# Side-chain changes in a minibinder against protease HtpX

Target, protease HtpX (possibly a single domain): MSGAKEADPKQYRELYGIVEGLALASQIPMPKVYVIADPSPNAFATGKSRKASAIAVTTGLLAIMDRH

Starting binder: QLSAEELAREALKQLPEQAKELAKSGDSSERAKIALIVMNIALRVLRDDDDDDDEEVTFNISIPPSPDQFLKSLIAAIKKVIKIAEAKEKKKQ

Modelled complex:
């Protein structure tokens, strides 16, 4: 069962926009963005000193963000 | 004048109060956005161009339906970031 997949920017435009805006404001390189097939709403971030960072969100979290 | 890292740490100290207000509002979409903001600030604190340590750090924030549980999750993540930031500051001194 696959867990995390790198998010397709065309499919997850709003998510990428939010992350990109935050990365610019925080003066970090755009992190890699992943999606985890999990109905529980969670967000994860991982990083190493001077190395590329990653953010992962679950599908449950994306469902919450879509409820306008 | 404060560095970008110092500004991020000051912003993190103020986030728990904003989180309390959002937890009271009951809007889960806004809580998810706050979690992403905290994650991004955490990544900024982890970025240190003087540190050759390759240690990986991971943060998690849950956005459960309960506002109280969300607040606990958010505050725990913020405290972890602040603790790491303070440890990095002491190393530089």

All structures and binding outcomes here are computational predictions, and none has been measured.

## 1. Binder positions 36, 61 and 63

The first design combines p.Leu36Arg, p.Ile61Thr and p.Ile63Thr. Binder Leu36, in helix 2, rests against target Met65. Ile61 and Ile63 form backbone hydrogen bonds with target Ala43 and Pro41, respectively, and Ile63 also contacts target Pro41, Asn42 and Leu61.

The design scores far below the start, which remains the working design. No reliable pose emerges. Replacing hydrophobic side chains with charged or polar ones probably costs nonpolar contact, though the effects cannot be separated.

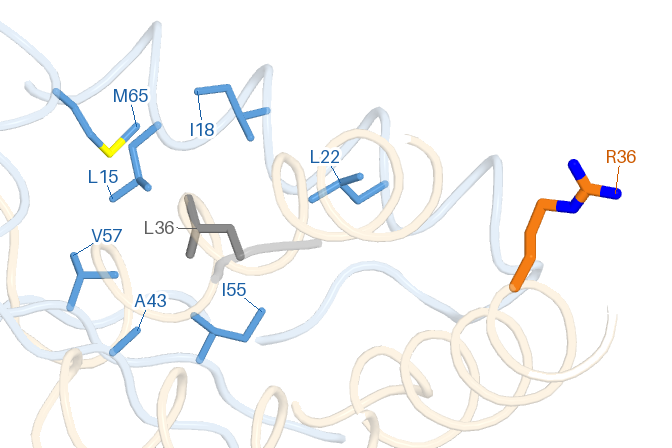
p.Leu36Arg laid onto the earlier pose near target Leu22, Val57 and Met65, with the old side chain gray, the new one orange and target residues blue. Here and below, any dashes link polar atoms that lie close in one sampled model; some don't hold up in repeat predictions, and the text doesn't count them.

## 2. Binder position 32

The change p.Ala32Leu enlarges a helix 2 residue that sits against target Leu61 and Met65. It is computed to be unfavorable, and the binder's placement becomes uncertain. Leucine matches the hydrophobic surroundings, so lack of room is the likely problem.

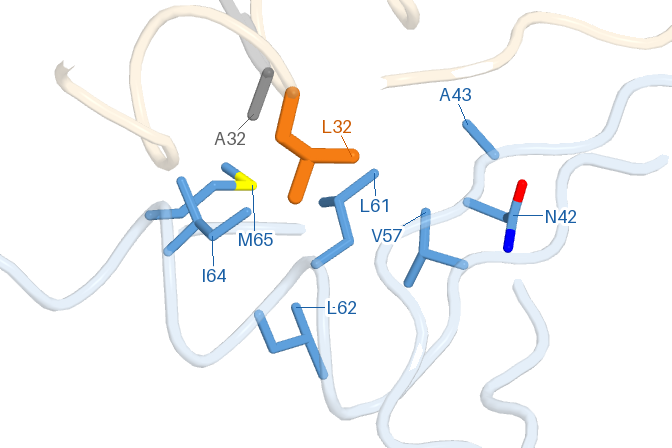
p.Ala32Leu laid onto the earlier pose beside target Leu61, Ile64 and Met65.

## 3. Binder positions 46 and 48

This design pairs p.Leu46Tyr with p.Asp48His. Binder Leu46 ends helix 2 against target Gly47, and the backbone of loop residue Asp48 hydrogen-bonds to target Ser49.

By the model, the design is less likely to bind. Its pose is unresolved. The larger rings may fit poorly beside the target loop, but neither is tested alone.

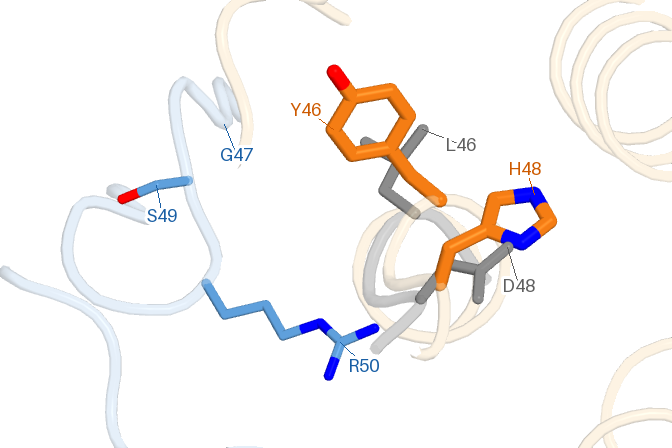
p.Leu46Tyr and p.Asp48His with target Gly47, Ser49 and Arg50.

## 4. Binder positions 4, 55 and 56

The changes are p.Ala4Val, p.Glu55Ala and p.Glu56Ile. Binder Ala4, in helix 1, contacts target Gln27. In the loop, Glu55 grazes target Gly47 and Lys48, while Glu56 hydrogen-bonds to target Thr46 and lies against Lys48.

The design scores below the working design. Val4 has no stable contact, Ala55 and Ile56 only brush the target, and binder Asn60 loses a hydrogen bond to the target Ala43 backbone. Small losses at both sites may add up.

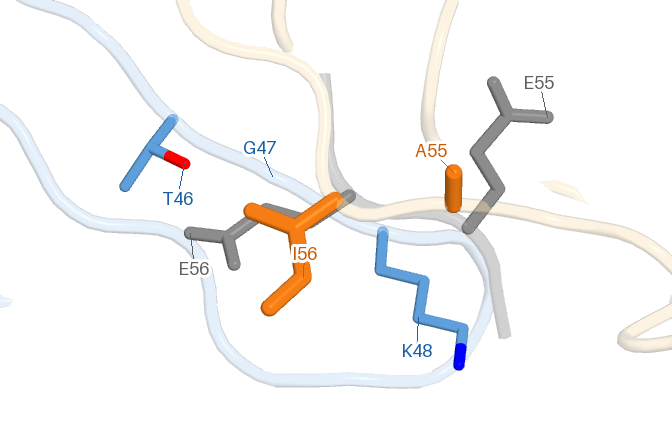
p.Glu56Ile and p.Glu55Ala beside target Thr46, Gly47 and Lys48.

## 5. Binder positions 29, 40 and 60

Here p.Ser29Met accompanies p.Asn40Lys and p.Asn60Tyr. In helix 2, Ser29 skims target Ile64, Met65 and His68, while Asn40 contacts target Leu22 and hydrogen-bonds to Ser26 and the Ala23 backbone. Asn60, in the binder strand, lies against target Phe44 and bonds to the Ala43 backbone.

The set is expected to reduce affinity sharply, and the model finds no dependable pose. A lysine charge near target Leu22 is one possible cause.

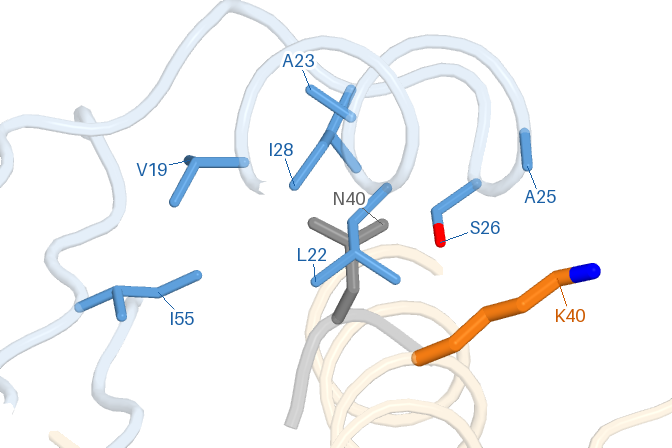
p.Asn40Lys among target Leu22, Ala23, Ser26 and Ile28.

## 6. Binder position 36

The single change p.Leu36Ile replaces the leucine touching target Met65 with its isomer. The result is computed to be unfavorable. With no clear pose, the reason is tentative: isoleucine is similarly hydrophobic but branches nearer the backbone, which suggests that shape matters here.

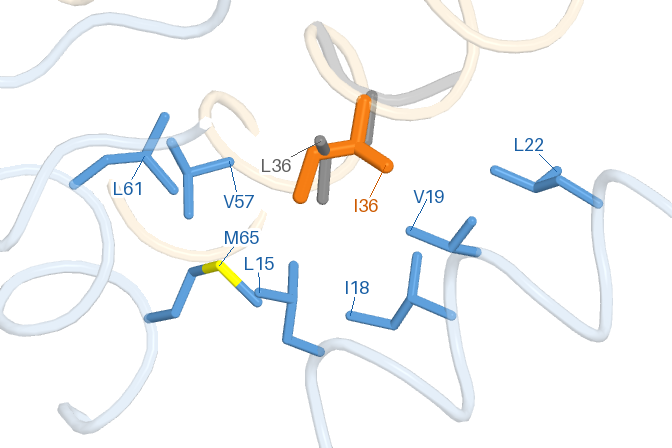
p.Leu36Ile near target Ile18, Leu22, Leu61 and Met65.

## 7. Binder position 43

In p.Leu43Ile, the same exchange affects a helix 2 residue nestled among target Ile28, Pro31, Ala45, Ser53 and Ile55. The design scores below the working design and lacks a trustworthy pose. Isoleucine's branching probably fits this largely nonpolar pocket less well.

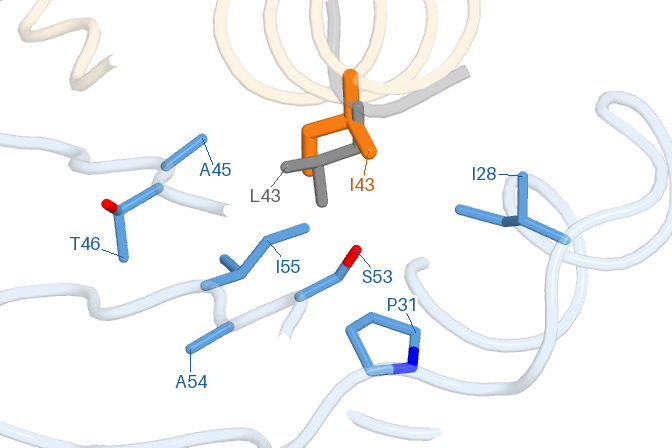
p.Leu43Ile among target Ile28, Pro31, Ala45 and Ile55.

## 8. Binder position 32

The change p.Ala32Arg replaces the methyl group facing target Leu61 and Met65 with a long, charged side chain. The model rates this design much less likely to bind and cannot place it reliably. Since leucine gives a smaller setback, the site appears to resist bulk, with charge perhaps adding a further cost.

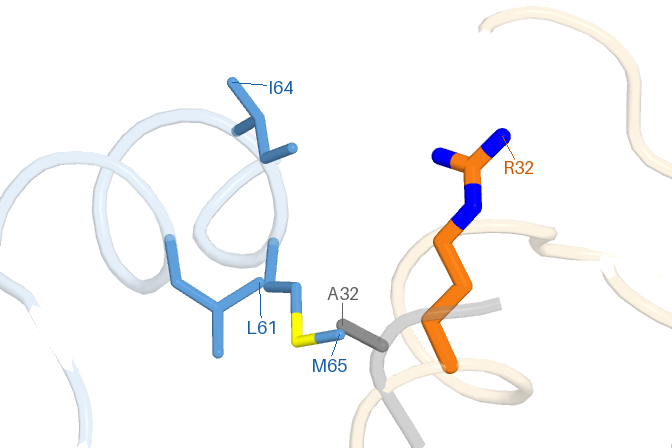
p.Ala32Arg beside target Leu61, Ile64 and Met65.

## 9. Binder position 34

The change p.Ile34Leu alters a helix 2 residue with no consistent target contact. It is computed to be favorable and gives a new working design.

Leu34 also stays off the target, and a few contacts lapse elsewhere, including binder Leu46 with target Gly47. The contacts do not explain the gain, although leucine's greater preference for helices may steady the binder.

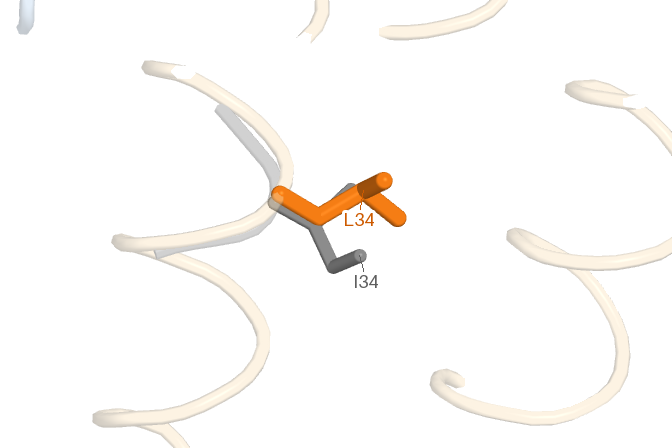
p.Ile34Leu, with no target residue close enough to draw.

## 10. Binder position 48

In the working design, loop residue Asp48 only grazes target Ser49. The change p.Asp48Leu leaves predicted affinity about the same and is not kept. Leu48 finds no lasting partner, while binder Leu46 regains target Gly47. The aspartate side chain seems to contribute little.

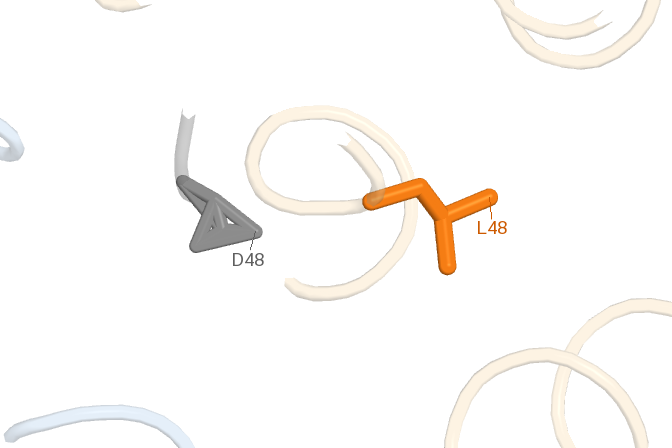
p.Asp48Leu, with the old binder laid onto the new pose and no target residue close enough to draw.

## 11. Binder positions 40, 44 and 53

This design carries p.Asn40Phe, p.Arg44Phe and p.Asp53Glu. Binder Asn40 contacts target Leu22 and bonds to the Ala23 backbone. Arg44, a helical turn away, lies along target Ser26 and Ile28, and loop residue Asp53 brushes target Ser49.

The design scores level with the working design, which stands. Phe40 reaches target Val19, Leu22, Ala23, Ile28, Pro31 and Ile55, but Phe44 retains only faint contact and Glu53 none that persists. The wider hydrophobic contact may be offset by these losses and the missing Asn40 hydrogen bond.

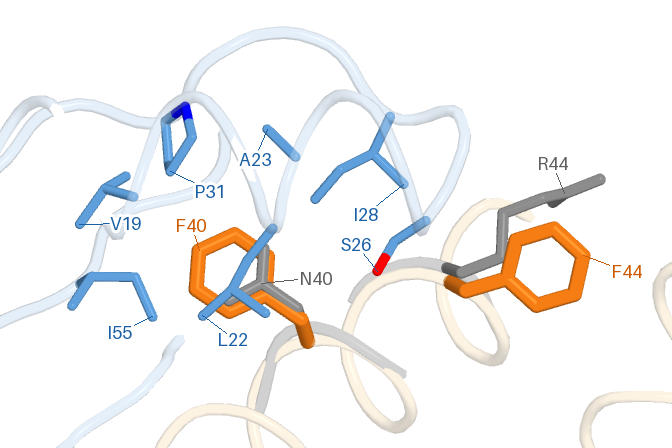
p.Asn40Phe and p.Arg44Phe with target Leu22, Ser26, Ile28 and Ile55.

## 12. Binder positions 7 and 49

The changes are p.Leu7Arg and p.Asp49Pro. Binder Leu7, in helix 1, has no regular target contact, and Asp49, in the loop after helix 2, skims target Ser49.

The pair is expected to enhance affinity, and both enter the working design. Arg7 lightly touches target Ala25, and Pro49 grazes target Ser49 and Arg50. Binder Asn40 gains a hydrogen bond to target Ser26, and Leu46 meets target Gly47 and Lys48. Proline may stiffen the loop helpfully, but its share is not isolated.

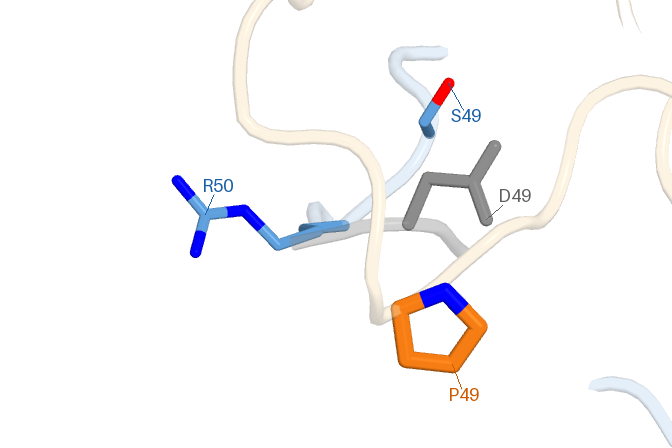
p.Asp49Pro beside target Ser49 and Arg50.

## 13. Binder positions 43 and 52

Here p.Leu43Phe joins p.Asp52Glu. Binder Leu43 sits among target Ile28, Ala45, Ser53 and Ile55, while loop residue Asp52 brushes target Arg50.

The combination is computed to be strongly unfavorable. Both new residues keep the same partners, but binder Asn40 loses its bond to target Ser26, and Leu46 loses target Gly47 and Lys48. An oversized ring in the pocket is a plausible cause, although Glu52 cannot be excluded.

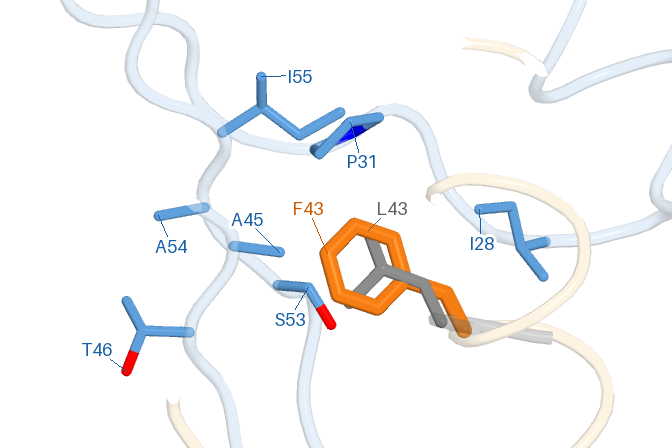
p.Leu43Phe among target Ile28, Ala45, Ser53 and Ile55.

## 14. Binder position 56

The change p.Glu56Arg reverses the charge of a loop residue that hydrogen-bonds to target Thr46 and contacts Lys48. The model finds the design about as likely to bind, and Glu56 stays.

Arg56 touches both partners but lacks the hydrogen bond and brings positive charge near target Lys48. A new salt bridge between binder Asp52 and target Arg50 may compensate. The Asn40 and Leu46 contacts lost in design 13 vanish here too, so their loss alone probably does not explain that decline.

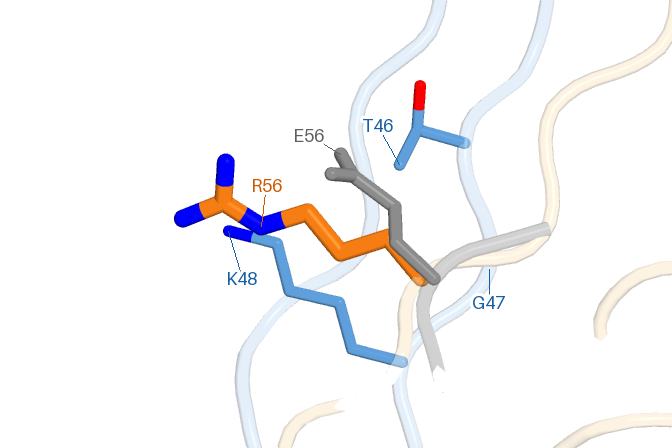
p.Glu56Arg beside target Thr46, Gly47 and Lys48.

## 15. Binder positions 7, 40 and 47

The design combines p.Arg7Val, p.Asn40Ala and p.Arg47Lys. Binder Arg7 grazes target Ala25. Asn40 contacts target Leu22 and hydrogen-bonds to its backbone and to Ser26, and loop residue Arg47 rests on target Ile28 and Pro29.

Predicted affinity is essentially unchanged, and the working design is retained. Val7 has no settled contact, Ala40 keeps only target Leu22, and Lys47 keeps only target Pro29. As in design 11, hydrogen bonding from position 40 appears dispensable.

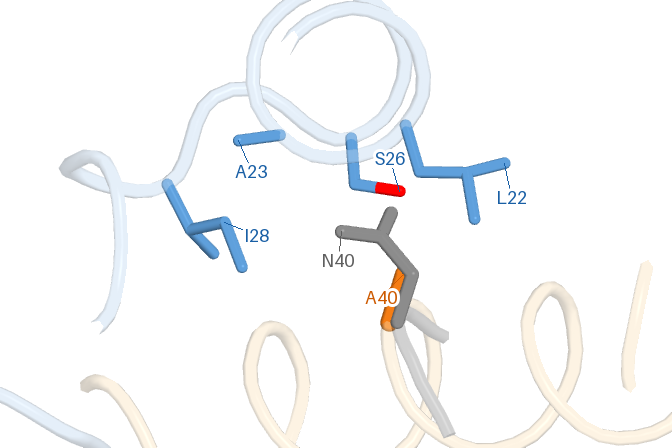
p.Asn40Ala near target Leu22, Ala23 and Ser26.

## 16. Binder positions 28, 47 and 48

The changes are p.Ser28Asn, p.Arg47Met and p.Asp48His. Binder Ser28, early in helix 2, contacts target Ile64. Arg47 lies on target Ile28 and Pro29, and Asp48 shares a backbone hydrogen bond with target Ser49.

This design scores far below the working design. Asn28 keeps its contact, but Met47 shifts to target Gly47, Ser49, Arg50 and Ser53, and His48 loses the backbone bond. Binder Arg44 now lies near the like-charged target Arg50. The loop rearrangement may be responsible, though no single change can be blamed.

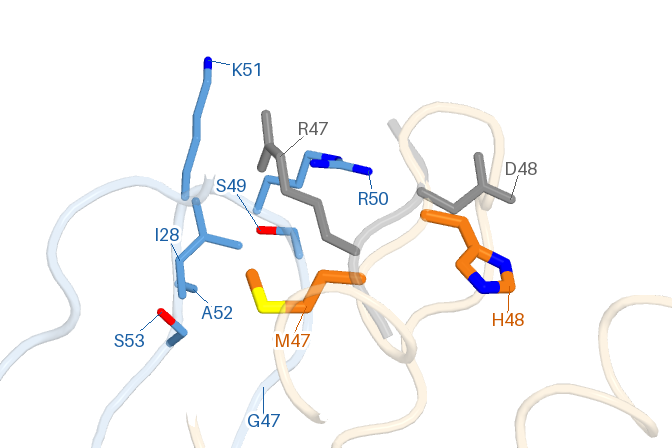
p.Arg47Met and p.Asp48His with target Ile28, Gly47, Ser49 and Arg50.

## 17. Binder positions 37, 57 and 60

This design introduces p.Ile37Glu, p.Val57Lys and p.Asn60Arg. Binder Ile37, in helix 2, contacts target Leu22. In the strand, Val57 hydrogen-bonds through its backbone to target Thr46 and Gly47, and Asn60 lies against target Phe44.

The set is computed to be favorable and is carried forward whole. Glu37 still meets target Leu22, and Lys57 preserves the backbone bonds, which need no particular side chain. Arg60 keeps target Phe44 and adds a hydrogen bond to Asn42. Its longer reach may help, but the credit belongs to the set.

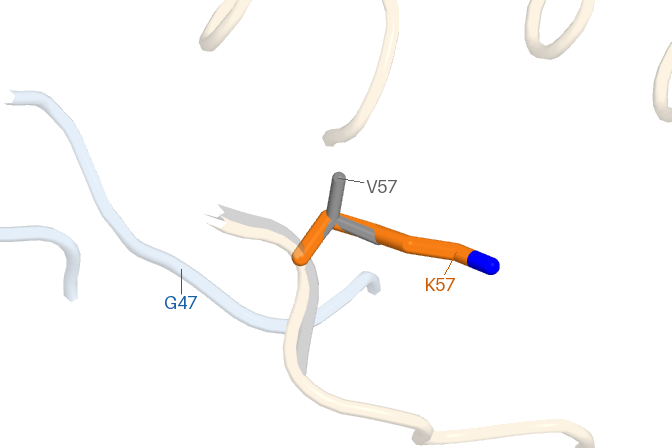
p.Val57Lys beside target Gly47.

## What the predictions favor

Design 17 is the best overall and scores far above the start, with a confidently predicted interface. It carries p.Leu7Arg, p.Ile34Leu, p.Ile37Glu, p.Asp49Pro, p.Val57Lys and p.Asn60Arg.

Final binder: QLSAEERAREALKQLPEQAKELAKSGDSSERAKLALEVMNIALRVLRDPDDDDDEEKTFRISIPPSPDQFLKSLIAAIKKVIKIAEAKEKKKQ

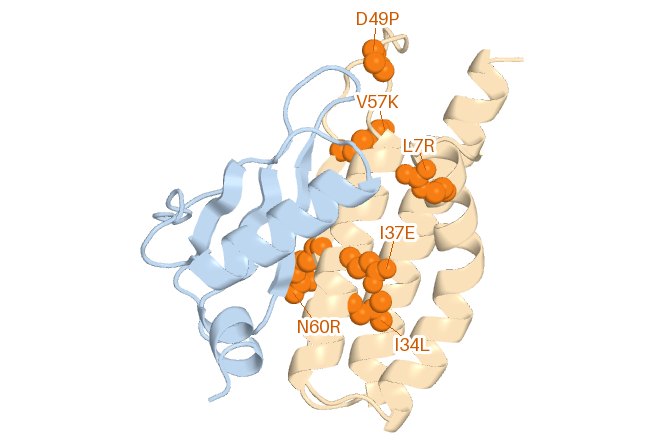
The final complex, with the target pale blue, the binder pale orange and side chains that differ from the start as orange spheres.

The predictions favor a binder helix closely fitted to the target's hydrophobic surface. They prefer small alanine at binder position 32, against target Leu61 and Met65, leucine at 36, against target Met65, and leucine at 43, in the pocket around target Ile28 and Ile55. Binder position 40 appears more flexible, accepting asparagine, alanine or phenylalanine in the combinations tried.

Beside the helix, binder residues 57 to 63 pair through their backbone with the target stretch from Pro41 to Gly47. The best design keeps isoleucine at 61 and 63 and accommodates long, charged side chains at 57 and 60. It also has leucine at 34, away from the target, and a loop with arginine or possibly lysine at 47, proline at 49 and a position 48 backbone bonded to target Ser49.

The predictions argue against bulk or charge at binder position 32 and isoleucine at 36 or 43. On evidence from combined changes only, they also discourage arginine at 36, lysine at 40, phenylalanine at 43, histidine at 48 and threonine at 61 and 63.